Client: The target is TsaE from Robiginitomaculaceae, a protein of tRNA threonylcarbamoyladenosine biosynthesis. Its sequence is MQIVQLTTENDTLDLGSKLIKVLTKGDVLAITGDLGAGKTTLARGIIQAELGDIEVPSPTYTLVQIYDIKNFELWHCDMYRLENPKDAYELGLFDAFEDAICVIEWPEKLGSLLPKKIYKIDLKFNGNGRTAYLEGFKKDI

The starting binder is a nanobody: DVQLVESGGGLVQPGGSLRLSCAASESNFRYIPMAWYRQGPGEQRELVAVIRSDGSTRYADSVKGRFTISRDNAKNMVYLLMSNLRPEDTAVYYCNRKLGLPWGQGTQVTVSS

Modelled complex:
């Protein structure tokens, strides 16, 4: 388990830019943390590292926003409004687990449907900043 | 907010052609895969074609070789050129992000002799 101090919002974005370098097709990144802990900021850092300074809102209403990156897709998922975990099947998320990079906010809403082999990041408040707890990575980020 | 406006539908004879258009209000349009779906009478909505931001495409087997999806990233437009139309292609056609909500009103295509 790696522990990373995130003093500023830029530190969270920068962590995202490092993460995308080690993620590839078939990888699932599960981001946990309370409301306001920086989950969307981390996802933004990941996506902006590939696509530049674009708007990256959390897809709270749509549940999923797909981005084209190079030769495969990145699925930015926000499961907060997911009412029944089985609805994730109808979204095609199980195929995406094999064919895309999936970046998932509120992954606990998926329950047992979440793959067993995932990268985990838990974001905790730490004063004015955040602490990230990284799990499942082979090397420190 | 995402808004999608489909147009170009109509009544056409079998073997005919139509070109559907979709205007999308999406600031990230050029980075997002777009798709056409259709829903026939009493049927579930089905995926017809997908176009990625780089222009690469995929088609449902039922339309492969007859339909062509395209996009104009400068105008936030998606198109579906439908050729050699069959009665089975009769449906309301919708465009959307590859996976998304909300849906537009769609555009009716009716293939009848």
């Amino acid at each position: 388990m790696q522990i990373v101090q995130l003093t500023t919002e830029n530190d969270t974005l920068d962590l995202g830019s490092k993460l995308i370098k080690v993620l590839t097709k078939g990888d699932v990144l599960a981001i946990t943390g309370d409301l306001g802990a920086g989950k969307t900021t981390l996802a933004r850092g990941i996506i902006q590292a590939e696509l530049g300074d674009i708007e990256v809102p959390s897809p709270t209403y749509t549940l999923v926003q797909i981005y084209d990156i190079k030769n495969f897709e990145l699925w930015h998922c926000d499961m907060y409004r997911l009412e029944n975990p089985k609805d994730a099947y109808e979204l095609g998320l199980f195929d995406a687990f094999e064919d895309a990079i999936c970046v998932i906010e509120w992954p606990e809403k998926l329950g047992s449907l979440l793959p067993k082999k995932i990268y985990k990041i838990d974001l905790k408040f730490n004063g004015n900043g955040r602490t990230a707890y990284l799990e499942g990575f082979k090397k420190d980020i | 907010d995402v808004q999608l406006v489909e147009s170009g539908g109509g009544l056409v004879q079998p073997g005919g052609s139509l070109r559907l258009s979709c205007a999308a209000s999406e600031s990230n349009f050029r980075y997002i895969p777009m798709a056409w779906y259709r829903q026939g009478p009493g049927e579930q909505r089905e995926l017809v074609a997908v176009i990625r931001s780089d222009g690469s495409t995929r088609y449902a087997d039922s339309v492969k070789g007859r339909f062509t999806i395209s996009r104009d990233n400068a105008k936030n437009m998606v198109y579906l050129l439908m050729s050699n139309l069959r009665p089975e292609d009769t449906a309301v056609y919708y465009c959307n992000r590859k996976l998304g909500l909300p849906w537009g009103q769609g555009t009716q295509v009716t293939v009848s002799s």

Where does it sit?

Consultant: Across target strand residues Gln65 to Asp68, Glu73 and Trp75, reaching a nearby loop and helices. Numbering is sequential along each chain, not an antibody scheme. All structures and binding outcomes here are computational estimates, not measurements.

Client: The first edit is Ile32Val in the binder's CDR1, where isoleucine rests against target Gln65. True or false: it strengthens predicted binding.

Consultant: True, predicted binding improves, and this variant becomes the baseline for the next edit. Valine only grazes target Gln65 through Asp68. The smaller side chain may let the loop settle more comfortably against that strand.

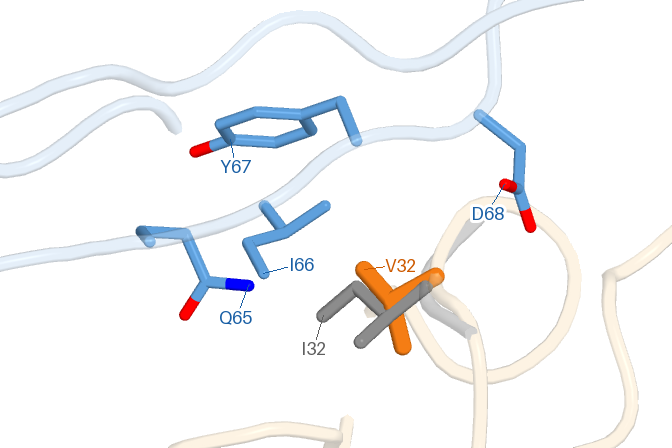
Ile32Val beside target Gln65 to Asp68, with the old side chain gray, the new one orange and target residues blue. Each close-up shows one of several predicted models, with close polar atoms joined by dashes; the description keeps to bonds found in a majority of the models.

Client: In CDR3, Lys98 lies against target Ile66 and forms a salt bridge with Glu73. What does Lys98Met do to binding?

Consultant: It weakens predicted binding, so lysine stays. Methionine keeps the Ile66 contact but has no charge to pair with Glu73, which probably contributes to the loss.

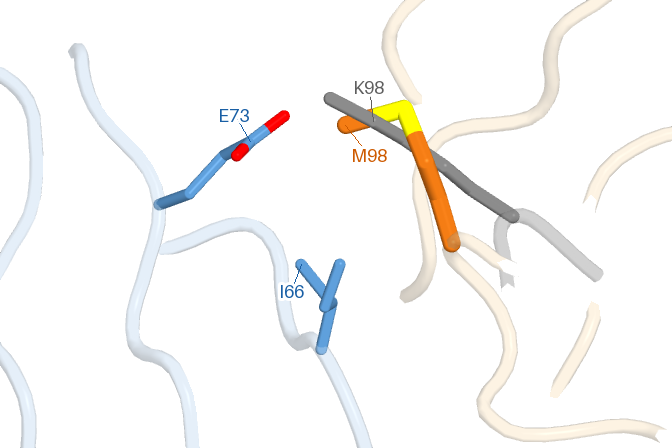
Lys98Met with target Ile66 and Glu73.

Client: Ser27 in CDR1 just brushes target Glu55. Does Ser27Ile reduce affinity?

Consultant: Yes, modelled affinity decreases, and serine is kept. Isoleucine contacts target Glu55 and Pro57, but the binder's Asn28 loses its contact with target Ile54. The added bulk may unsettle a more useful neighbor.

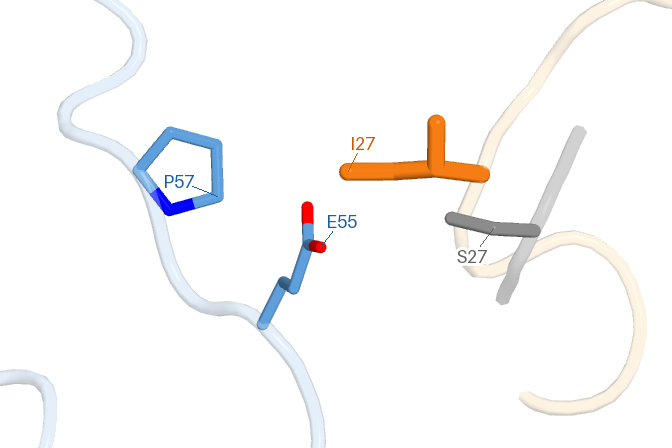
Ser27Ile with target Glu55 and Pro57.

Client: Tyr31 in CDR1 leans on target Leu51 and Ile54, and shares a backbone hydrogen bond with Asp68. Does Tyr31Phe weaken the interaction?

Consultant: Yes, the computed interaction weakens, so tyrosine stays. Phenylalanine keeps those contacts, while the binder's Lys98 gains packing against target Glu73 and its Leu99 loses target Ile66. The local contacts don't explain the result, though the missing polar hydroxyl may matter.

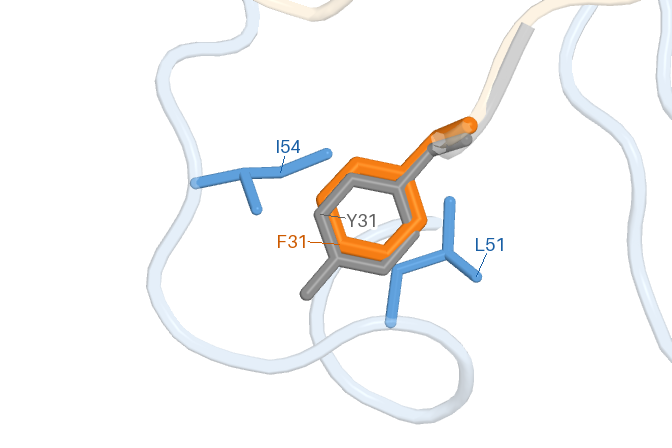
Tyr31Phe with target Leu51 and Ile54.

Client: In the baseline, Leu99 of CDR3 touches target Ile66 and Trp75. Is the Leu99Tyr variant predicted to bind more strongly?

Consultant: Yes, it is, and Tyr99 joins Val32 in the baseline. Tyrosine holds both contacts and also reaches target Leu91 and Gly92. Its longer, flat side chain probably covers this largely hydrophobic patch more fully.

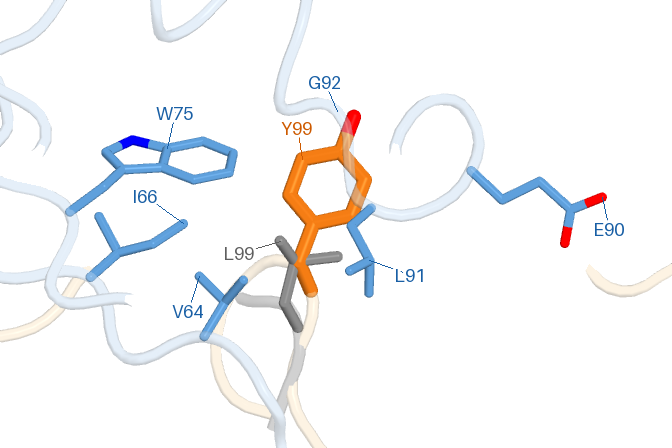
Leu99Tyr with target Ile66, Trp75, Leu91 and Gly92.

Client: Next is Pro33Lys/Ser53Arg/Arg97Ser, one edit in each CDR. The proline sits against target Ile66 and Asp68, the serine hydrogen-bonds to Asp68, and the arginine to Gln65. True or false: this combination strengthens binding.

Consultant: False; predicted binding gets far weaker, and the baseline stands. The variant cannot be placed reliably on the target, so its contacts are unknown. Replacing a rigid proline and two hydrogen-bonding side chains may disrupt the fit along the strand, but no single edit can be blamed.

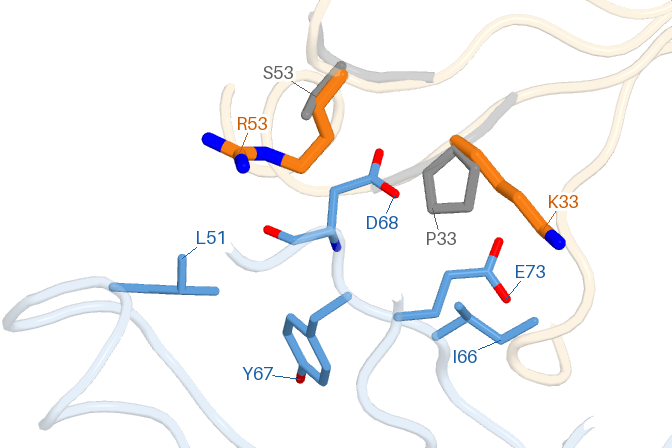
Pro33Lys and Ser53Arg laid onto the baseline's pose, near target Ile66, Tyr67 and Asp68.

Client: Back to the binder's Lys98, with its contacts to target Ile66 and Glu73. What does Lys98Arg do?

Consultant: It greatly weakens predicted binding, so lysine remains. Arginine touches both residues and keeps the salt bridge, although the binder's Arg97 loses its packing against target Gln65. That hardly explains so large a drop. Positive charge alone seems insufficient, and lysine's slimmer tip may fit better.

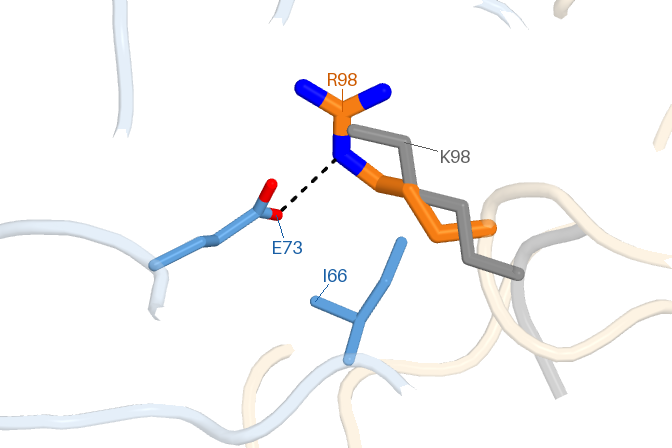
Lys98Arg with target Ile66 and Glu73.

Client: Now Tyr31Phe/Asp54Ser/Tyr99Leu. Tyr31 meets target Leu51, Ile54 and Asp68; Asp54 in CDR2 has no consistent partner; Tyr99 covers the patch around target Trp75. Do these edits reduce affinity?

Consultant: Yes, expected affinity decreases, and none is kept. Phe31 retains its contacts and Ser54 still lacks a partner. Leu99 touches target Val64, Ile66 and Trp75 but gives up Leu91 and Gly92. This agrees with the earlier preference for both tyrosines, while leaving the effect of Asp54Ser unknown.

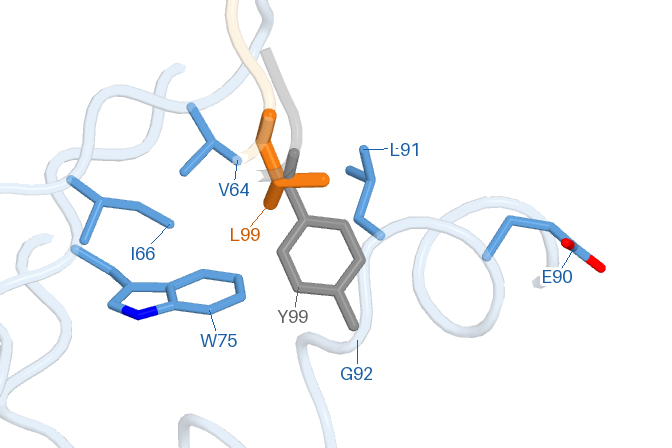
Tyr99Leu with target Val64, Ile66, Trp75, Leu91 and Gly92.

Client: In Ser27Arg/Asn28Val/Lys98Tyr, the original serine skims target Glu55, the asparagine touches Ile54 and hydrogen-bonds to the Glu55 backbone, and the lysine meets Ile66 and Glu73. Does this set weaken the interaction?

Consultant: Yes, the modelled interaction is much weaker, so the baseline holds. No trustworthy arrangement of the complex emerges. Valine cannot make a side-chain hydrogen bond and tyrosine cannot replace a salt bridge, so both are plausible causes, but the three edits can't be separated.

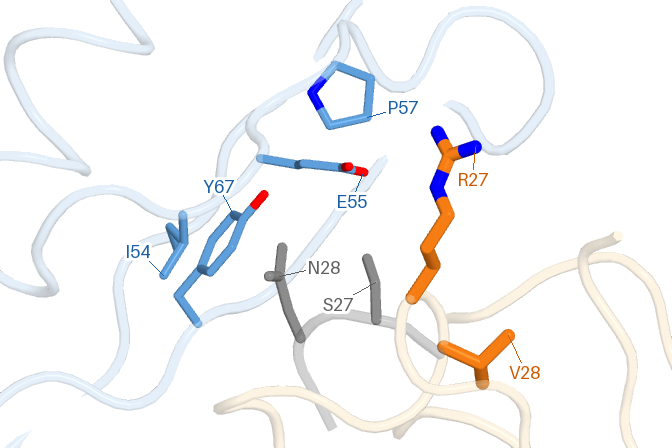
Asn28Val and Ser27Arg laid onto the baseline's pose, near target Ile54, Glu55 and Pro57.

Client: Asn28Phe alters only that CDR1 asparagine, the partner of target Ile54 and Glu55. Is this variant predicted to bind more strongly?

Consultant: No, it is predicted to bind far more weakly, and asparagine stays. Phenylalanine loses the hydrogen bond and the Ile54 contact, merely grazing target Glu55 and Gln65. The binder's Tyr99 also loses target Gly92. A small amide probably suits this stretch of loop backbone better than a bulky ring does.

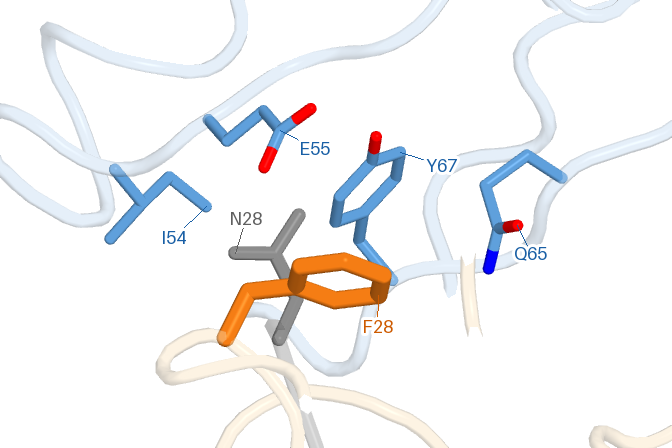
Asn28Phe with target Ile54, Glu55, Gln65 and Tyr67.

Client: Arg97 in CDR3 lies against target Gln65 and hydrogen-bonds to it. True or false: Arg97Met strengthens binding.

Consultant: False; computed binding gets much weaker, and the edit is dropped. Methionine makes only glancing contact with Gln65. It may give up the hydrogen bond without offering a compensating fit in these surroundings.

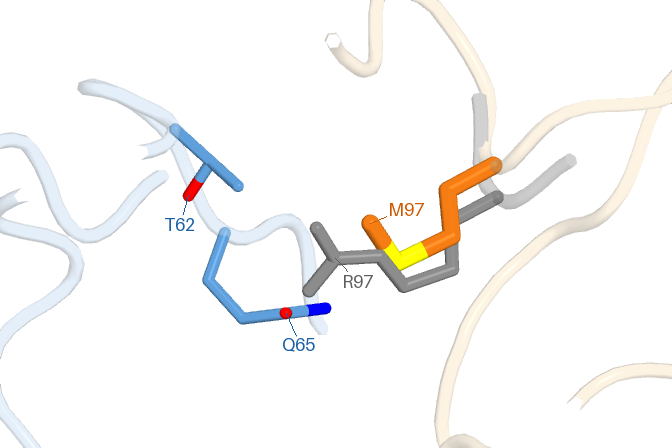
Arg97Met with target Thr62 and Gln65.

Client: The binder's Tyr99 spans target Ile66, Trp75, Leu91 and Gly92. What does Tyr99Arg do to binding?

Consultant: It sharply weakens predicted binding, so tyrosine stays. Arginine reaches all but Gly92, and the binder's Leu101 loses contact with target Thr62. A flexible, charged side chain is probably a poor substitute for a ring on this nonpolar surface.

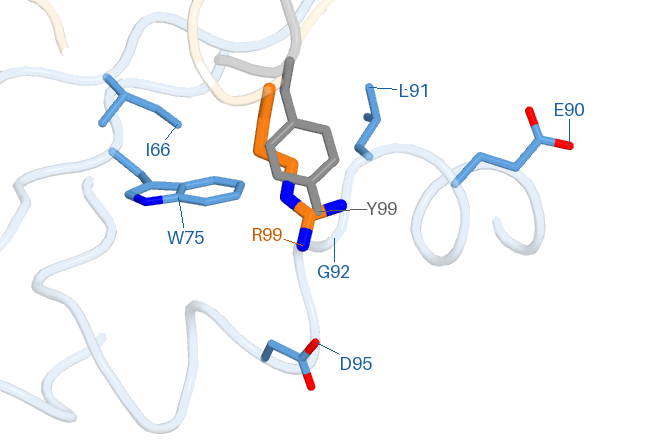
Tyr99Arg with target Ile66, Trp75, Leu91 and Gly92.

Client: Tyr99Trp replaces the same tyrosine, on the same patch, with a larger ring system. Does it reduce affinity?

Consultant: Yes, modelled affinity decreases, and the baseline is unchanged. Tryptophan touches the same target residues, so the contacts don't explain it. Tyrosine's size or its hydroxyl may suit the patch better.

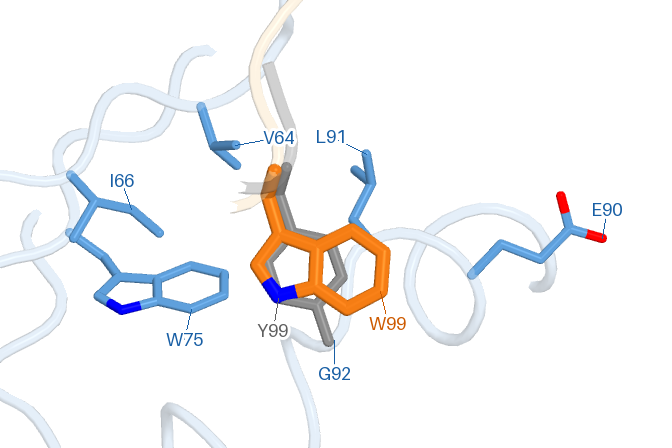
Tyr99Trp with target Ile66, Trp75, Leu91 and Gly92.

Client: Tyr31Asn removes the CDR1 ring that rests on target Leu51 and Ile54. Does it weaken the interaction?

Consultant: No, the predicted interaction is essentially unaffected, and the baseline keeps tyrosine. Asparagine loses Ile54 but retains Leu51 and the backbone hydrogen bond with target Asp68. Since phenylalanine fares worse, a polar group may matter more here than a ring.

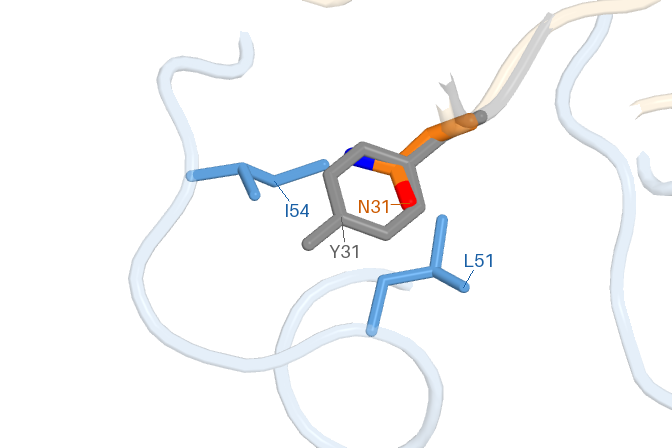
Tyr31Asn with target Leu51 and Ile54.

Client: Consider Ser27Thr/Arg52His/Arg97Leu. Ser27 brushes target Glu55. Arg52 in CDR2 forms a salt bridge with target Asp68 and hydrogen-bonds to the Phe72 backbone, while Arg97 hydrogen-bonds to target Gln65. Is this variant predicted to bind more strongly?

Consultant: Yes, it is expected to bind more strongly, and all three edits enter the baseline. His52 hydrogen-bonds to target Asp68 and nestles against it and Glu73. Thr27 only skims target Glu55, as Leu97 does Gln65. The compact histidine may fit well beside the two acidic residues, but no edit can be credited alone. Neither arginine appears essential in this combination.

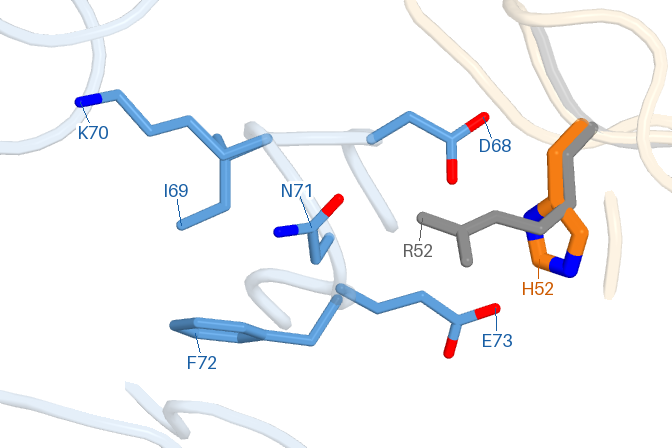
Arg52His beside target Asp68 to Glu73.

Client: Tyr99 still covers target Ile66, Trp75, Leu91 and Gly92 in this baseline. True or false: Tyr99Ala strengthens binding.

Consultant: False; predicted binding gets far weaker, and tyrosine is retained. Alanine touches Ile66 and Trp75 but misses Leu91 and Gly92. The binder's Asn28 also loses target Ile54, and its Pro33 loses target Tyr67, suggesting that the ring helps seat the whole nanobody.

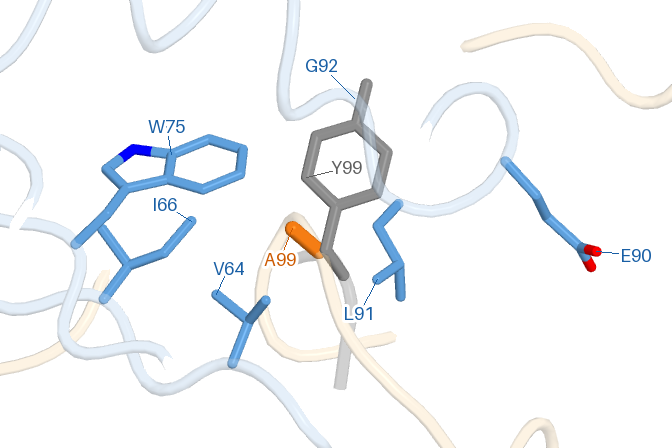
Tyr99Ala with target Ile66, Trp75, Leu91 and Gly92.

Client: Leu97 in CDR3 has only a light contact with target Gln65. What does Leu97His do?

Consultant: It greatly weakens computed binding, so leucine stays. Histidine touches Gln65 just as lightly, leaving the drop unexplained by contacts. This position may influence how CDR3 presents the neighboring Lys98 and Tyr99.

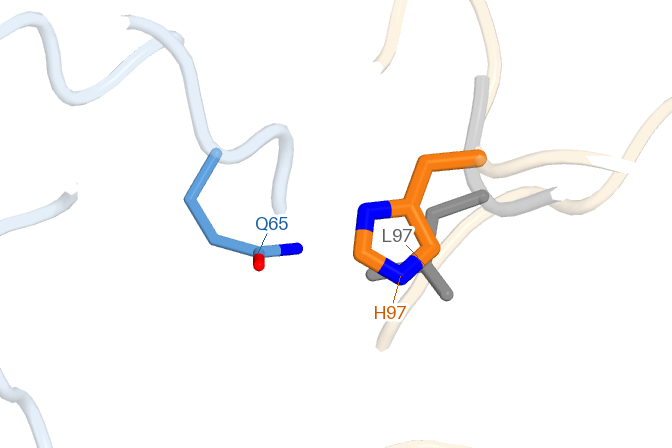
Leu97His with target Gln65.

Client: Which design comes out best overall?

Consultant: The one carrying Ser27Thr/Ile32Val/Arg52His/Arg97Leu/Leu99Tyr. It is predicted to bind far better than the starting nanobody, and its interface is modelled with confidence. Its sequence is DVQLVESGGGLVQPGGSLRLSCAASETNFRYVPMAWYRQGPGEQRELVAVIHSDGSTRYADSVKGRFTISRDNAKNMVYLLMSNLRPEDTAVYYCNLKYGLPWGQGTQVTVSS

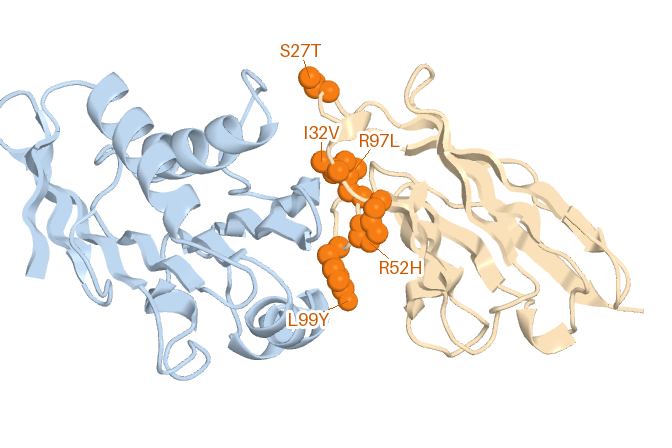
The final complex, with the target pale blue, the binder pale orange and side chains that differ from the start as orange spheres.

Client: So what does this target want from a binder?

Consultant: In CDR3, the predictions favor tyrosine at 99, stretching from target Ile66 and Trp75 to Leu91 and Gly92. Leucine and tryptophan do worse there, and alanine and arginine far worse. They favor lysine at 98, paired with target Glu73, while the binder's Leu101 rests on target Thr62.

In CDR1, they favor the small amide of Asn28 against the target's Glu55 backbone, valine over isoleucine at 32, and a side chain with a polar group, tyrosine or asparagine, at 31. Target Asp68 is a hub, hydrogen-bonding with the binder's His52, Ser53 and Tyr31 backbone, as Pro33 lies along the same strand. His52, Thr27 and Leu97 are supported only as a set.

The predictions argue against isoleucine at 27, phenylalanine at 28 or 31, methionine or histidine at 97, and methionine or arginine at 98. They also caution against assuming that a similar side chain, or an edit at a position that scarcely meets the target, will be harmless.